The binder covered a surface made of a long loop and an adjoining helix, where exposed backbone and aromatic side chains lay among charged residues. This surface belonged to a DUF1877 family protein from Curtobacterium, and the binder was an 84-residue minibinder. All structures and binding effects described here were computed, and none was tested by experiment.

Target sequence: MFINTTNSEREAQLTADFRPIKDQIRRMLGLLDGQSDGRFAYAIWWLPDDAGWPDAPDYEAGEYDLNYLQAGGTAERMGVDLQIADGRQMRHFIVGRDHDIDELLTDSVTVAGTEHARHPAEVFDADEATELFFHYYEHRGTVPDGYVLRPLDLS

Starting binder sequence: SNLETYYLDAVVREKKESETTSLITISIELTNASTGEKKSIEVEMFIKPSASDDDITEIILDIAEALLEDKPVILEPKVEFYRQ

Modelled complex:
């Protein structure tokens, strides 16, 4: 199953019971306003059906929620982050359209009232970000071919 | 143009399943304020026990908007929470 998170705090099952998943993702990304007292981040992460959630000890250790796709910003201008963890190593990436990841960061997104530098190719609206999130949902934690991943050190 | 008004009556029942997970049952009834027409749905989902009433209310509004097929409306919500 997939879990979705708002502002890195609210965690709930992502379900198709009342609305198609893609439309639910689009709505959630469309609510982002980048404000610290509003909605500044939305994430999804995958929990394998055999992982034993909700009672699994490794869920309580937070292992599965270290692998996610997250949007931060506004509905018109957001960044998309991919995090991958395998229990030994954690890697964090900024997702972008085809570009030179070594060029100057000349653009930005606002997350929780703070500006975060981005390449222009790393800034998405809710429509394109929905395609990234729905691919991640359908293809078990991957991004589409043709996107570039810029490594980011969060330490 | 003027938007239609719907009364949104929601009951949330939370059963704690573990230290990390609750099962919530959200029962929603929408009533058109002008016509009295009613629509209803019940949705279950897993949620973290620390979820605030505001977090759950955002989910309630999403479900209600889906039930109305995203028609622009004025919602007047009334939400009752029953937590274990």
């Amino acid at each position: 199953m997939f879990i979705n998170t708002t502002n890195s705090e609210r965690e709930a099952q992502l379900t198709a019971d009342f609305r198609p998943i893609k439309d639910q993702i689009r709505r959630m990304l469309g609510l982002l306003d980048g404000q610290s007292d509003g909605r500044f981040a939305y994430a999804i992460w995958w929990l394998p059906d055999d992982a034993g959630w909700p009672d699994a000890p490794d869920y309580e250790a937070g292992e599965y929620d270290l692998n996610y796709l997250q949007a931060g910003g506004t509905a018109e201008r957001m960044g998309v982050d991919l995090q991958i963890a395998d229990g030994r190593q954690m890697r964090h990436f900024i997702v972008g359209r085809d570009h030179d990841i070594d060029e100057l960061l000349t653009d930005s997104v606002t997350v929780a009232g703070t500006e975060h530098a981005r390449h222009p190719a790393e800034v998405f609206d809710a429509d394109e970000a929905t395609e990234l999130f729905f691919h991640y949902y359908e293809h078990r934690g991957t991004v589409p071919d043709g996107y570039v991943l810029r490594p980011l050190d969060l330490s | 143009s003027n938007l239609e008004t719907y009364y949104l009556d929601a009951v949330v029942r939370e059963k704690k399943e573990s230290e990390t997970t609750s099962l919530i049952t959200i029962s929603i009834e929408l009533t058109n304020a002008s016509t009295g027409e009613k629509k209803s749905i019940e949705v279950e989902m897993f949620i973290k026990p620390s979820a605030s009433d505001d977090d759950i209310t955002e989910i309630i509004l999403d479900i209600a908007e889906a039930l109305l097929e995203d028609k622009p409306v004025i919602l007047e919500p009334k939400v009752e929470f029953y937590r274990q």

At the start, the binder's third strand ran along the target loop, with Phe46 and Lys48 forming backbone hydrogen bonds to target Gln13 and Glu11. Binder Val43, Ile63 and Ala66 gathered around target Phe18, while acidic residues in and just beyond the binder's first helix paired with target arginines. This sequence served as the first working design.

The variant bearing F46H and K48R was predicted to engage the target about as tightly as the working design. Both positions kept their backbone pairing. The histidine added a hydrogen bond to target Gln13 and rested against Trp53, while the arginine preserved the salt bridge to target Glu11 and reached target Tyr59. These additions brought no evident advantage, and neither substitution was kept.

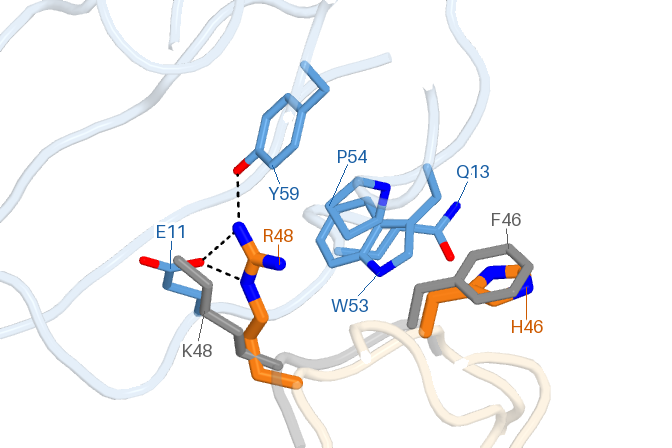
F46H and K48R are shown with target Glu11, Gln13, Trp53 and Tyr59, with old side chains gray, new ones orange and target residues blue. The close-ups each come from a single predicted structure, whose polar contacts are dashed; a bond that most other predictions lack is treated as absent in the text.

After A51N and D55Q, predicted binding improved. Binder Ala51 had made no steady contact, whereas the asparagine lay against target Arg10 and hydrogen-bonded to the backbone of Glu11. The glutamine touched target Arg10 as the aspartate had. The new hydrogen bond, the removal of a negative charge near target Glu9, or both may have helped. This variant became the working design.

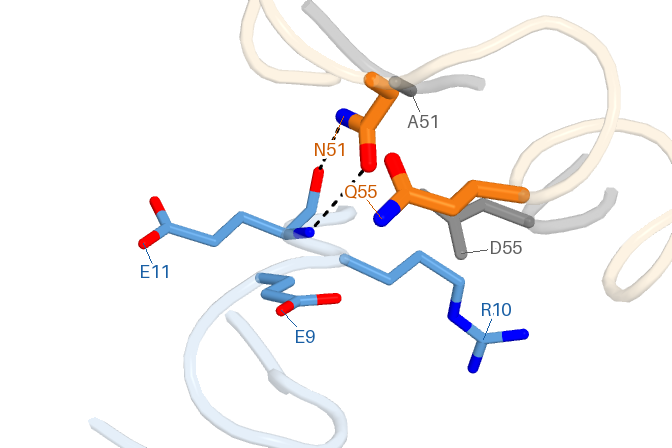
A51N and D55Q are shown with target Glu9, Arg10 and Glu11.

The expectation for I41Y with F46E was much weaker binding. The tyrosine stayed against target Phe18 and bonded to the backbone of Asp17, but neighboring binder Val43 lost its contact with that ring. The glutamate kept the strand pairing while giving up the phenylalanine's packing with target Met1, Gln13 and Trp53. Either disturbance could have contributed, and the pair was discarded.

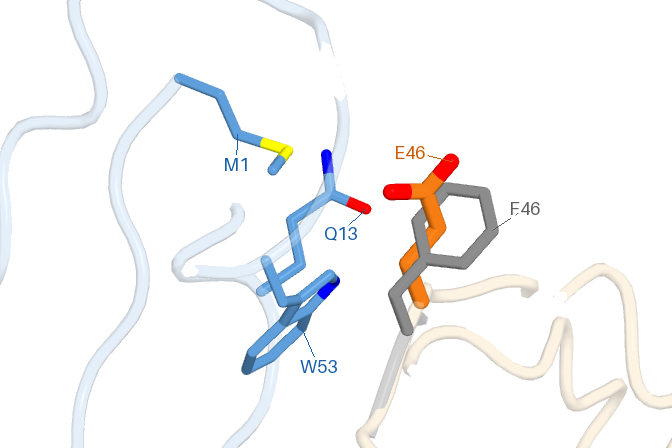
F46E is shown with target Met1, Gln13 and Trp53.

Within the binder, D62Y and D70E sharply decreased modeled affinity. Binder Asp62 had formed salt bridges with target Arg19 and Arg27. Tyrosine lay against target Phe18, Gln24 and Arg27 but offered no charge. Since binder Glu70 preserved the salt bridge to target Arg19, losing the carboxylate at position 62 was the likelier cause. The working design stood.

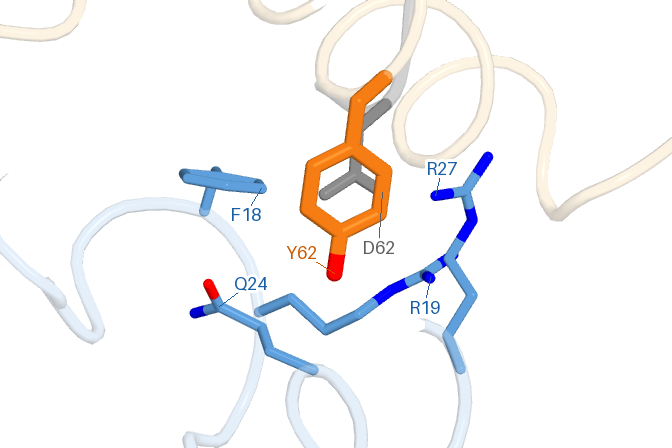
D62Y is shown with target Phe18, Arg19, Gln24 and Arg27.

Carrying V43W, I63V and D70Q, the binder was predicted to bind far worse than the working design, and the variant was dropped. The original valine and isoleucine had flanked target Phe18, and the aspartate had paired with target Arg19. Tryptophan may have been too bulky, but the complex could not be modeled reliably enough to tell.

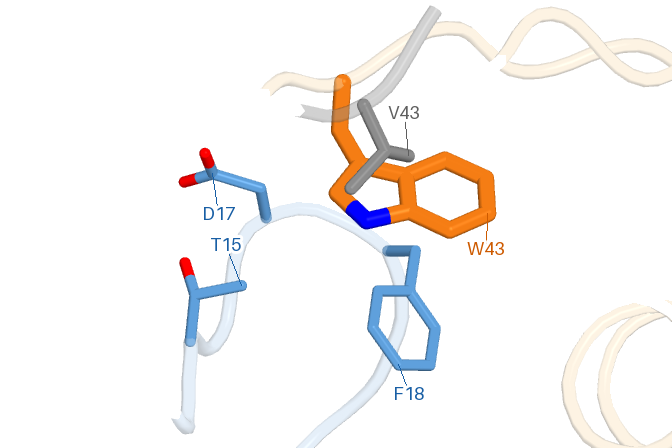
V43W is shown with target Thr15, Asp17 and Phe18.

The variant bearing Q55E and A66G was computed to engage the target far less tightly. Binder Ala66 had fitted against target Phe18 and Arg19, whereas glycine only grazed the arginine and may also have loosened the binder's helix. The glutamate stayed on target Arg10 but brought a like charge near Glu9. Neither substitution was retained.

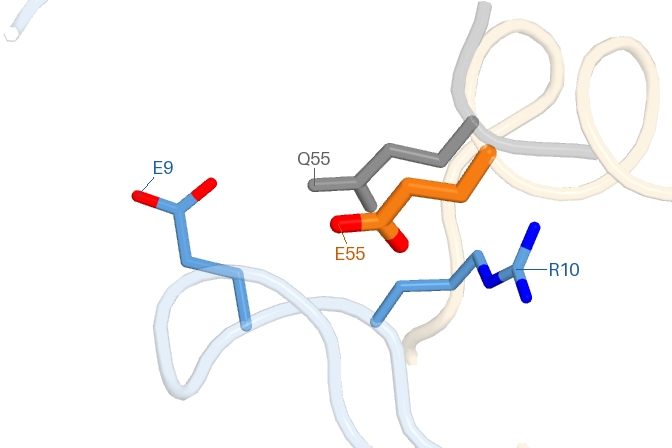
Q55E is shown with target Glu9 and Arg10.

With F46L and A66G, modeled binding deteriorated. Leucine maintained the backbone bonds and packing with target Gln13 but no longer reached Met1 or Trp53. Glycine again removed the methyl group beside target Phe18. Both substitutions thinned the interface, which plausibly explained the decline, and both were set aside.

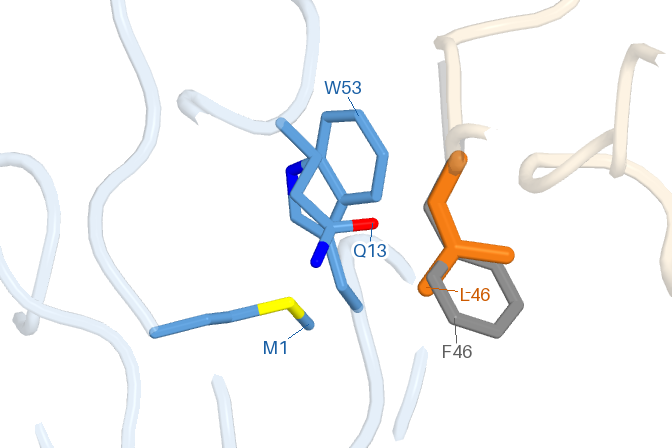
F46L is shown with target Met1, Gln13 and Trp53.

Together, T20E, T21I and A66G were expected to weaken binding greatly. Binder Thr20 had rested against target Tyr59 and Glu60, while its acidic replacement merely brushed target Trp53. Binder Ile21 kept contact with that tryptophan but lost target Pro54. The recurring loss of packing at binder position 66 made glycine a suspect, though it had not been isolated. The working design was unchanged.

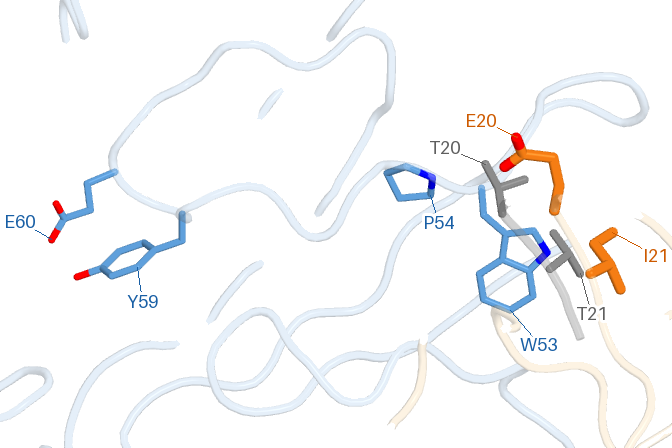
T20E and T21I are shown with target Trp53, Pro54, Tyr59 and Glu60.

The substitutions S18Y, N51K and Q55D decreased the binder's predicted affinity. Tyrosine made fuller contact with target Pro54 than serine had, and lysine preserved the bond to the backbone of target Glu11. The shorter aspartate, however, lost touch with target Arg10, and binder Glu58 lost its salt bridge to the same residue. A poorer fit around that arginine may have been responsible, and the variant was not kept.

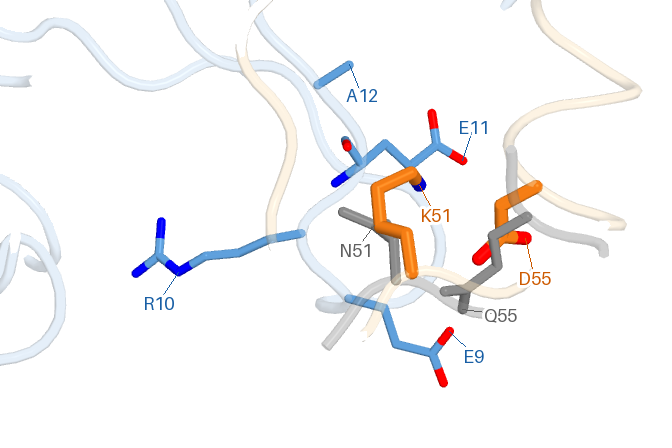
N51K and Q55D are shown with target Glu9, Arg10, Glu11 and Ala12.

Carrying V43A and I59M, the binder was computed to bind far worse. Alanine still touched target Phe18, although with less nonpolar surface to offer than valine. Methionine gave up the isoleucine's contact with target Arg10 and scarcely reached Ala12, and a backbone hydrogen bond between binder Asp62 and target Arg19 disappeared. Looser packing was a plausible cause, and the pair was dropped.

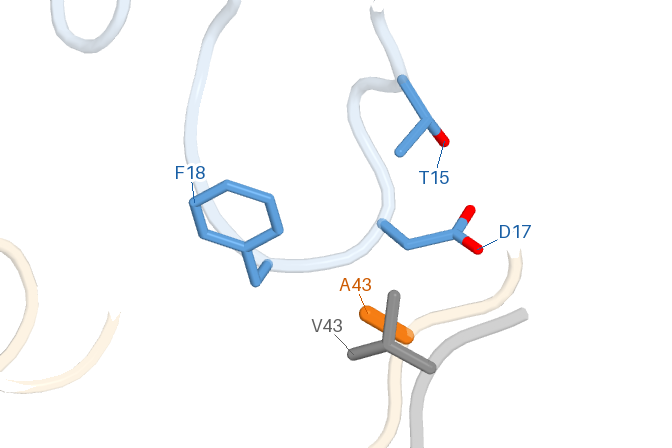
V43A is shown with target Thr15, Asp17 and Phe18.

The variant bearing F46E and Q55E was predicted to engage the target less tightly. Binder Glu46 remained paired with the backbone of target Gln13 and touched Trp53, but lost the packing with Met1 and Gln13. Binder Glu55 again sat near target Glu9, where repulsion may have added a cost. The working design stayed in place.

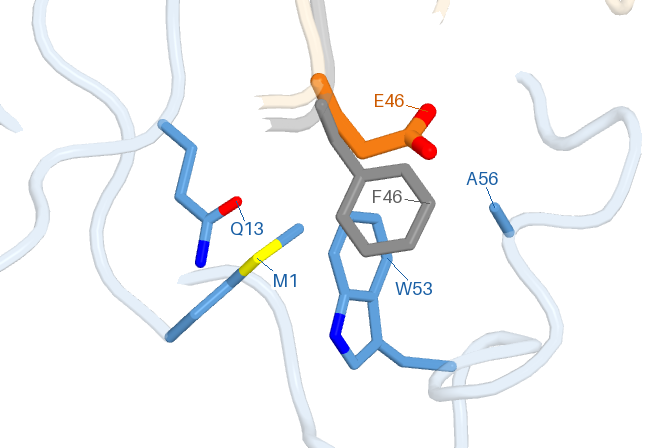
F46E is shown with target Met1, Gln13, Trp53 and Ala56.

After T21I and I59Y, computed binding remained comparable. The new isoleucine held target Trp53 but not Pro54. The tyrosine exchanged contact with target Arg10 for a hydrogen bond to Asn4 and packing against Ala12. Gains and losses may have balanced, and neither substitution was carried forward.

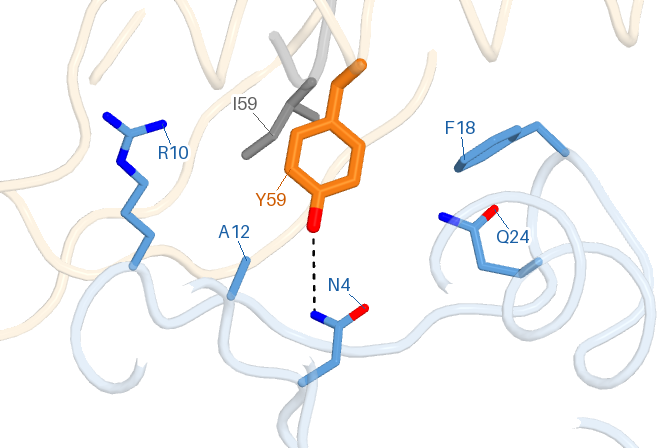
I59Y is shown with target Asn4, Arg10, Ala12 and Phe18.

The estimate for V43K with F46S was much weaker binding, and the variant was discarded. One substitution placed a charge where valine had met target Phe18, and the other removed the ring that had lain against target Met1, Gln13 and Trp53. Lost nonpolar packing was a reasonable inference, but the binder's placement was too uncertain to assign new contacts.

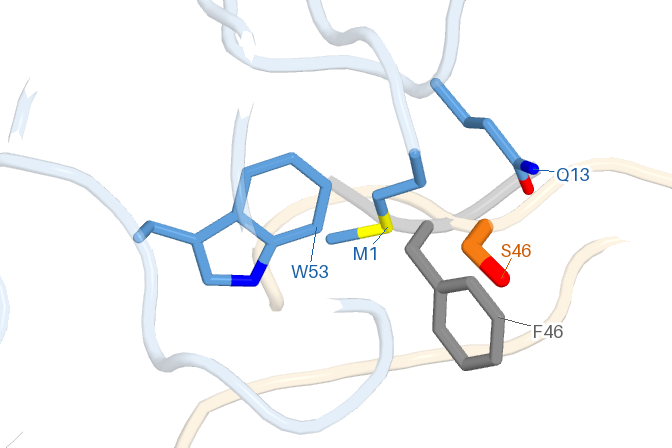
F46S is shown with target Met1, Gln13 and Trp53.

Within the binder, M45H, Q55E and E58Q greatly decreased predicted affinity. The methionine had lightly touched target Ala12, Gln13, Thr15 and Phe18. Binder Gln55 and Glu58 had both met target Arg10, the latter through a salt bridge that glutamine cannot form. No dependable arrangement of the complex emerged, so new contacts could not explain the result. None of the three was kept.

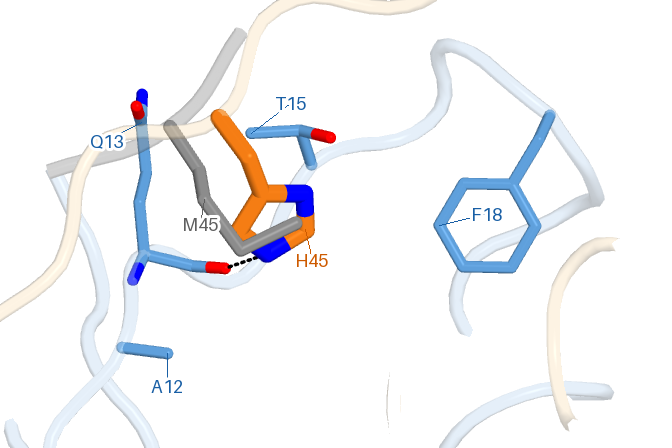
M45H is shown with target Ala12, Gln13, Thr15 and Phe18.

Carrying Q55E and E65Q, the binder was expected to bind much like the working design, which was retained. Binder Glu55 still lay near target Glu9, but this time it also formed a salt bridge with Arg10, perhaps offsetting the repulsion. Binder Gln65 replaced a salt bridge to target Arg27 with a hydrogen bond, suggesting that position 65 did not need a charge.

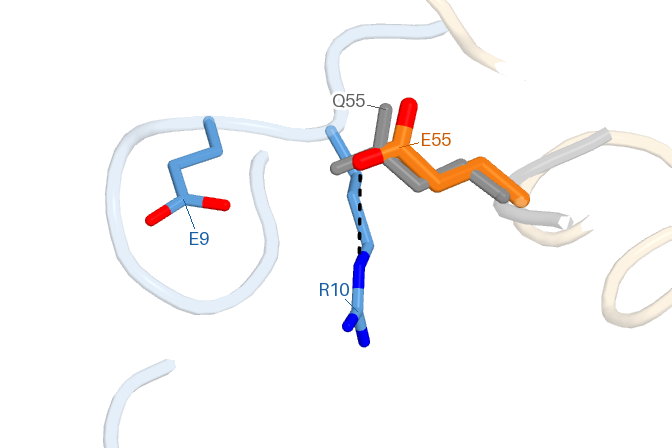
Q55E is shown with target Glu9 and Arg10.

The variant bearing F46E and K48H was predicted to engage the target more tightly, and it became the working design. Both positions preserved their backbone pairing. Glutamate lost packing with target Met1 and Gln13 but still touched Trp53, while histidine kept the lysine's contact with target Glu11 and added one with Trp53. Because F46E had fared poorly with other partners, the histidine or the particular combination probably accounted for the gain.

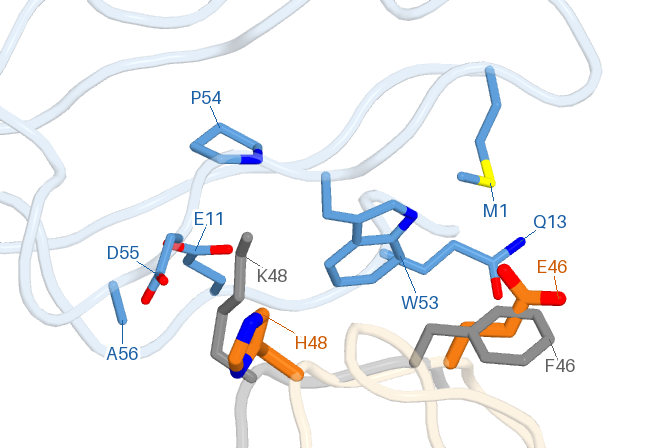
F46E and K48H are shown with target Met1, Glu11, Gln13 and Trp53.

After M45K, P49S and E65W, modeled binding improved greatly, and all three were kept. Where methionine had only skimmed the target loop, lysine hydrogen-bonded to target Thr15 and the backbone of Gln13. Serine, like proline, made no steady contact, and tryptophan traded the salt bridge to target Arg27 for a glancing touch. Binder Val43 and Glu44 gained contacts with target Asp17, while binder Asp62 lost those with target Phe18 and Arg19. The lysine's bonds to the polar loop offered the most direct explanation, although no variant isolated them.

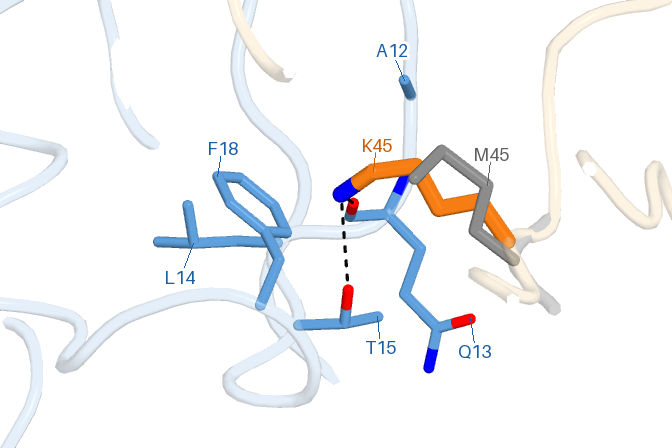
M45K is shown with target Ala12, Gln13, Leu14, Thr15 and Phe18.

This last variant was the best overall. It combined M45K, F46E, K48H, P49S, A51N, D55Q and E65W, had a confidently modeled interface, and was predicted to bind far better than the starting design.

Final binder sequence: SNLETYYLDAVVREKKESETTSLITISIELTNASTGEKKSIEVEKEIHSSNSDDQITEIILDIAWALLEDKPVILEPKVEFYRQ

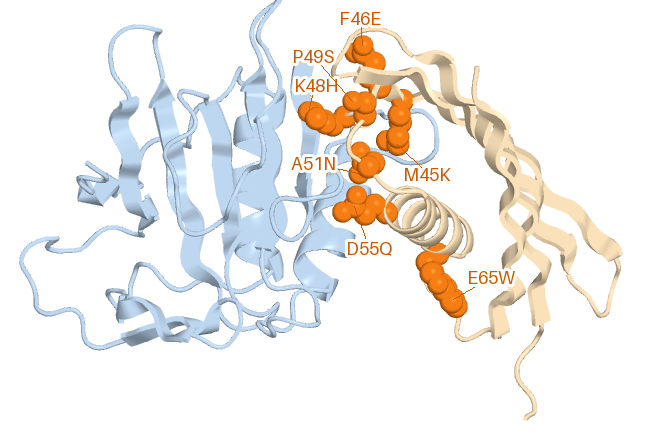
The final complex is shown with the target pale blue, the binder pale orange and the side chains that differ from the start as orange spheres.

The predictions favored a binder strand whose positions 46 and 48 paired with the backbone of target Gln13 and Glu11, with glutamate and histidine together meeting target Trp53. They also favored designs with hydrogen-bond donors on either side of this pairing, lysine at binder position 45 and asparagine at 51. Neutral glutamine at 55 suited the space beside target Glu9 and Arg10, where variants with an acid never came out ahead. Binder Ile41, Val43, Ile63 and Ala66 provided a compact nonpolar setting for target Phe18, and acids at binder positions 58, 62, 69 and 70 answered the target's arginines.

The changes to avoid, with the caution that each came alongside others, were glycine at binder position 66, loss of the acid at 62, and a much larger, smaller or charged residue at 43. In the models, this target preferred close aliphatic packing around Phe18, hydrogen bonds along its exposed loop, and negative charge directed at its arginines.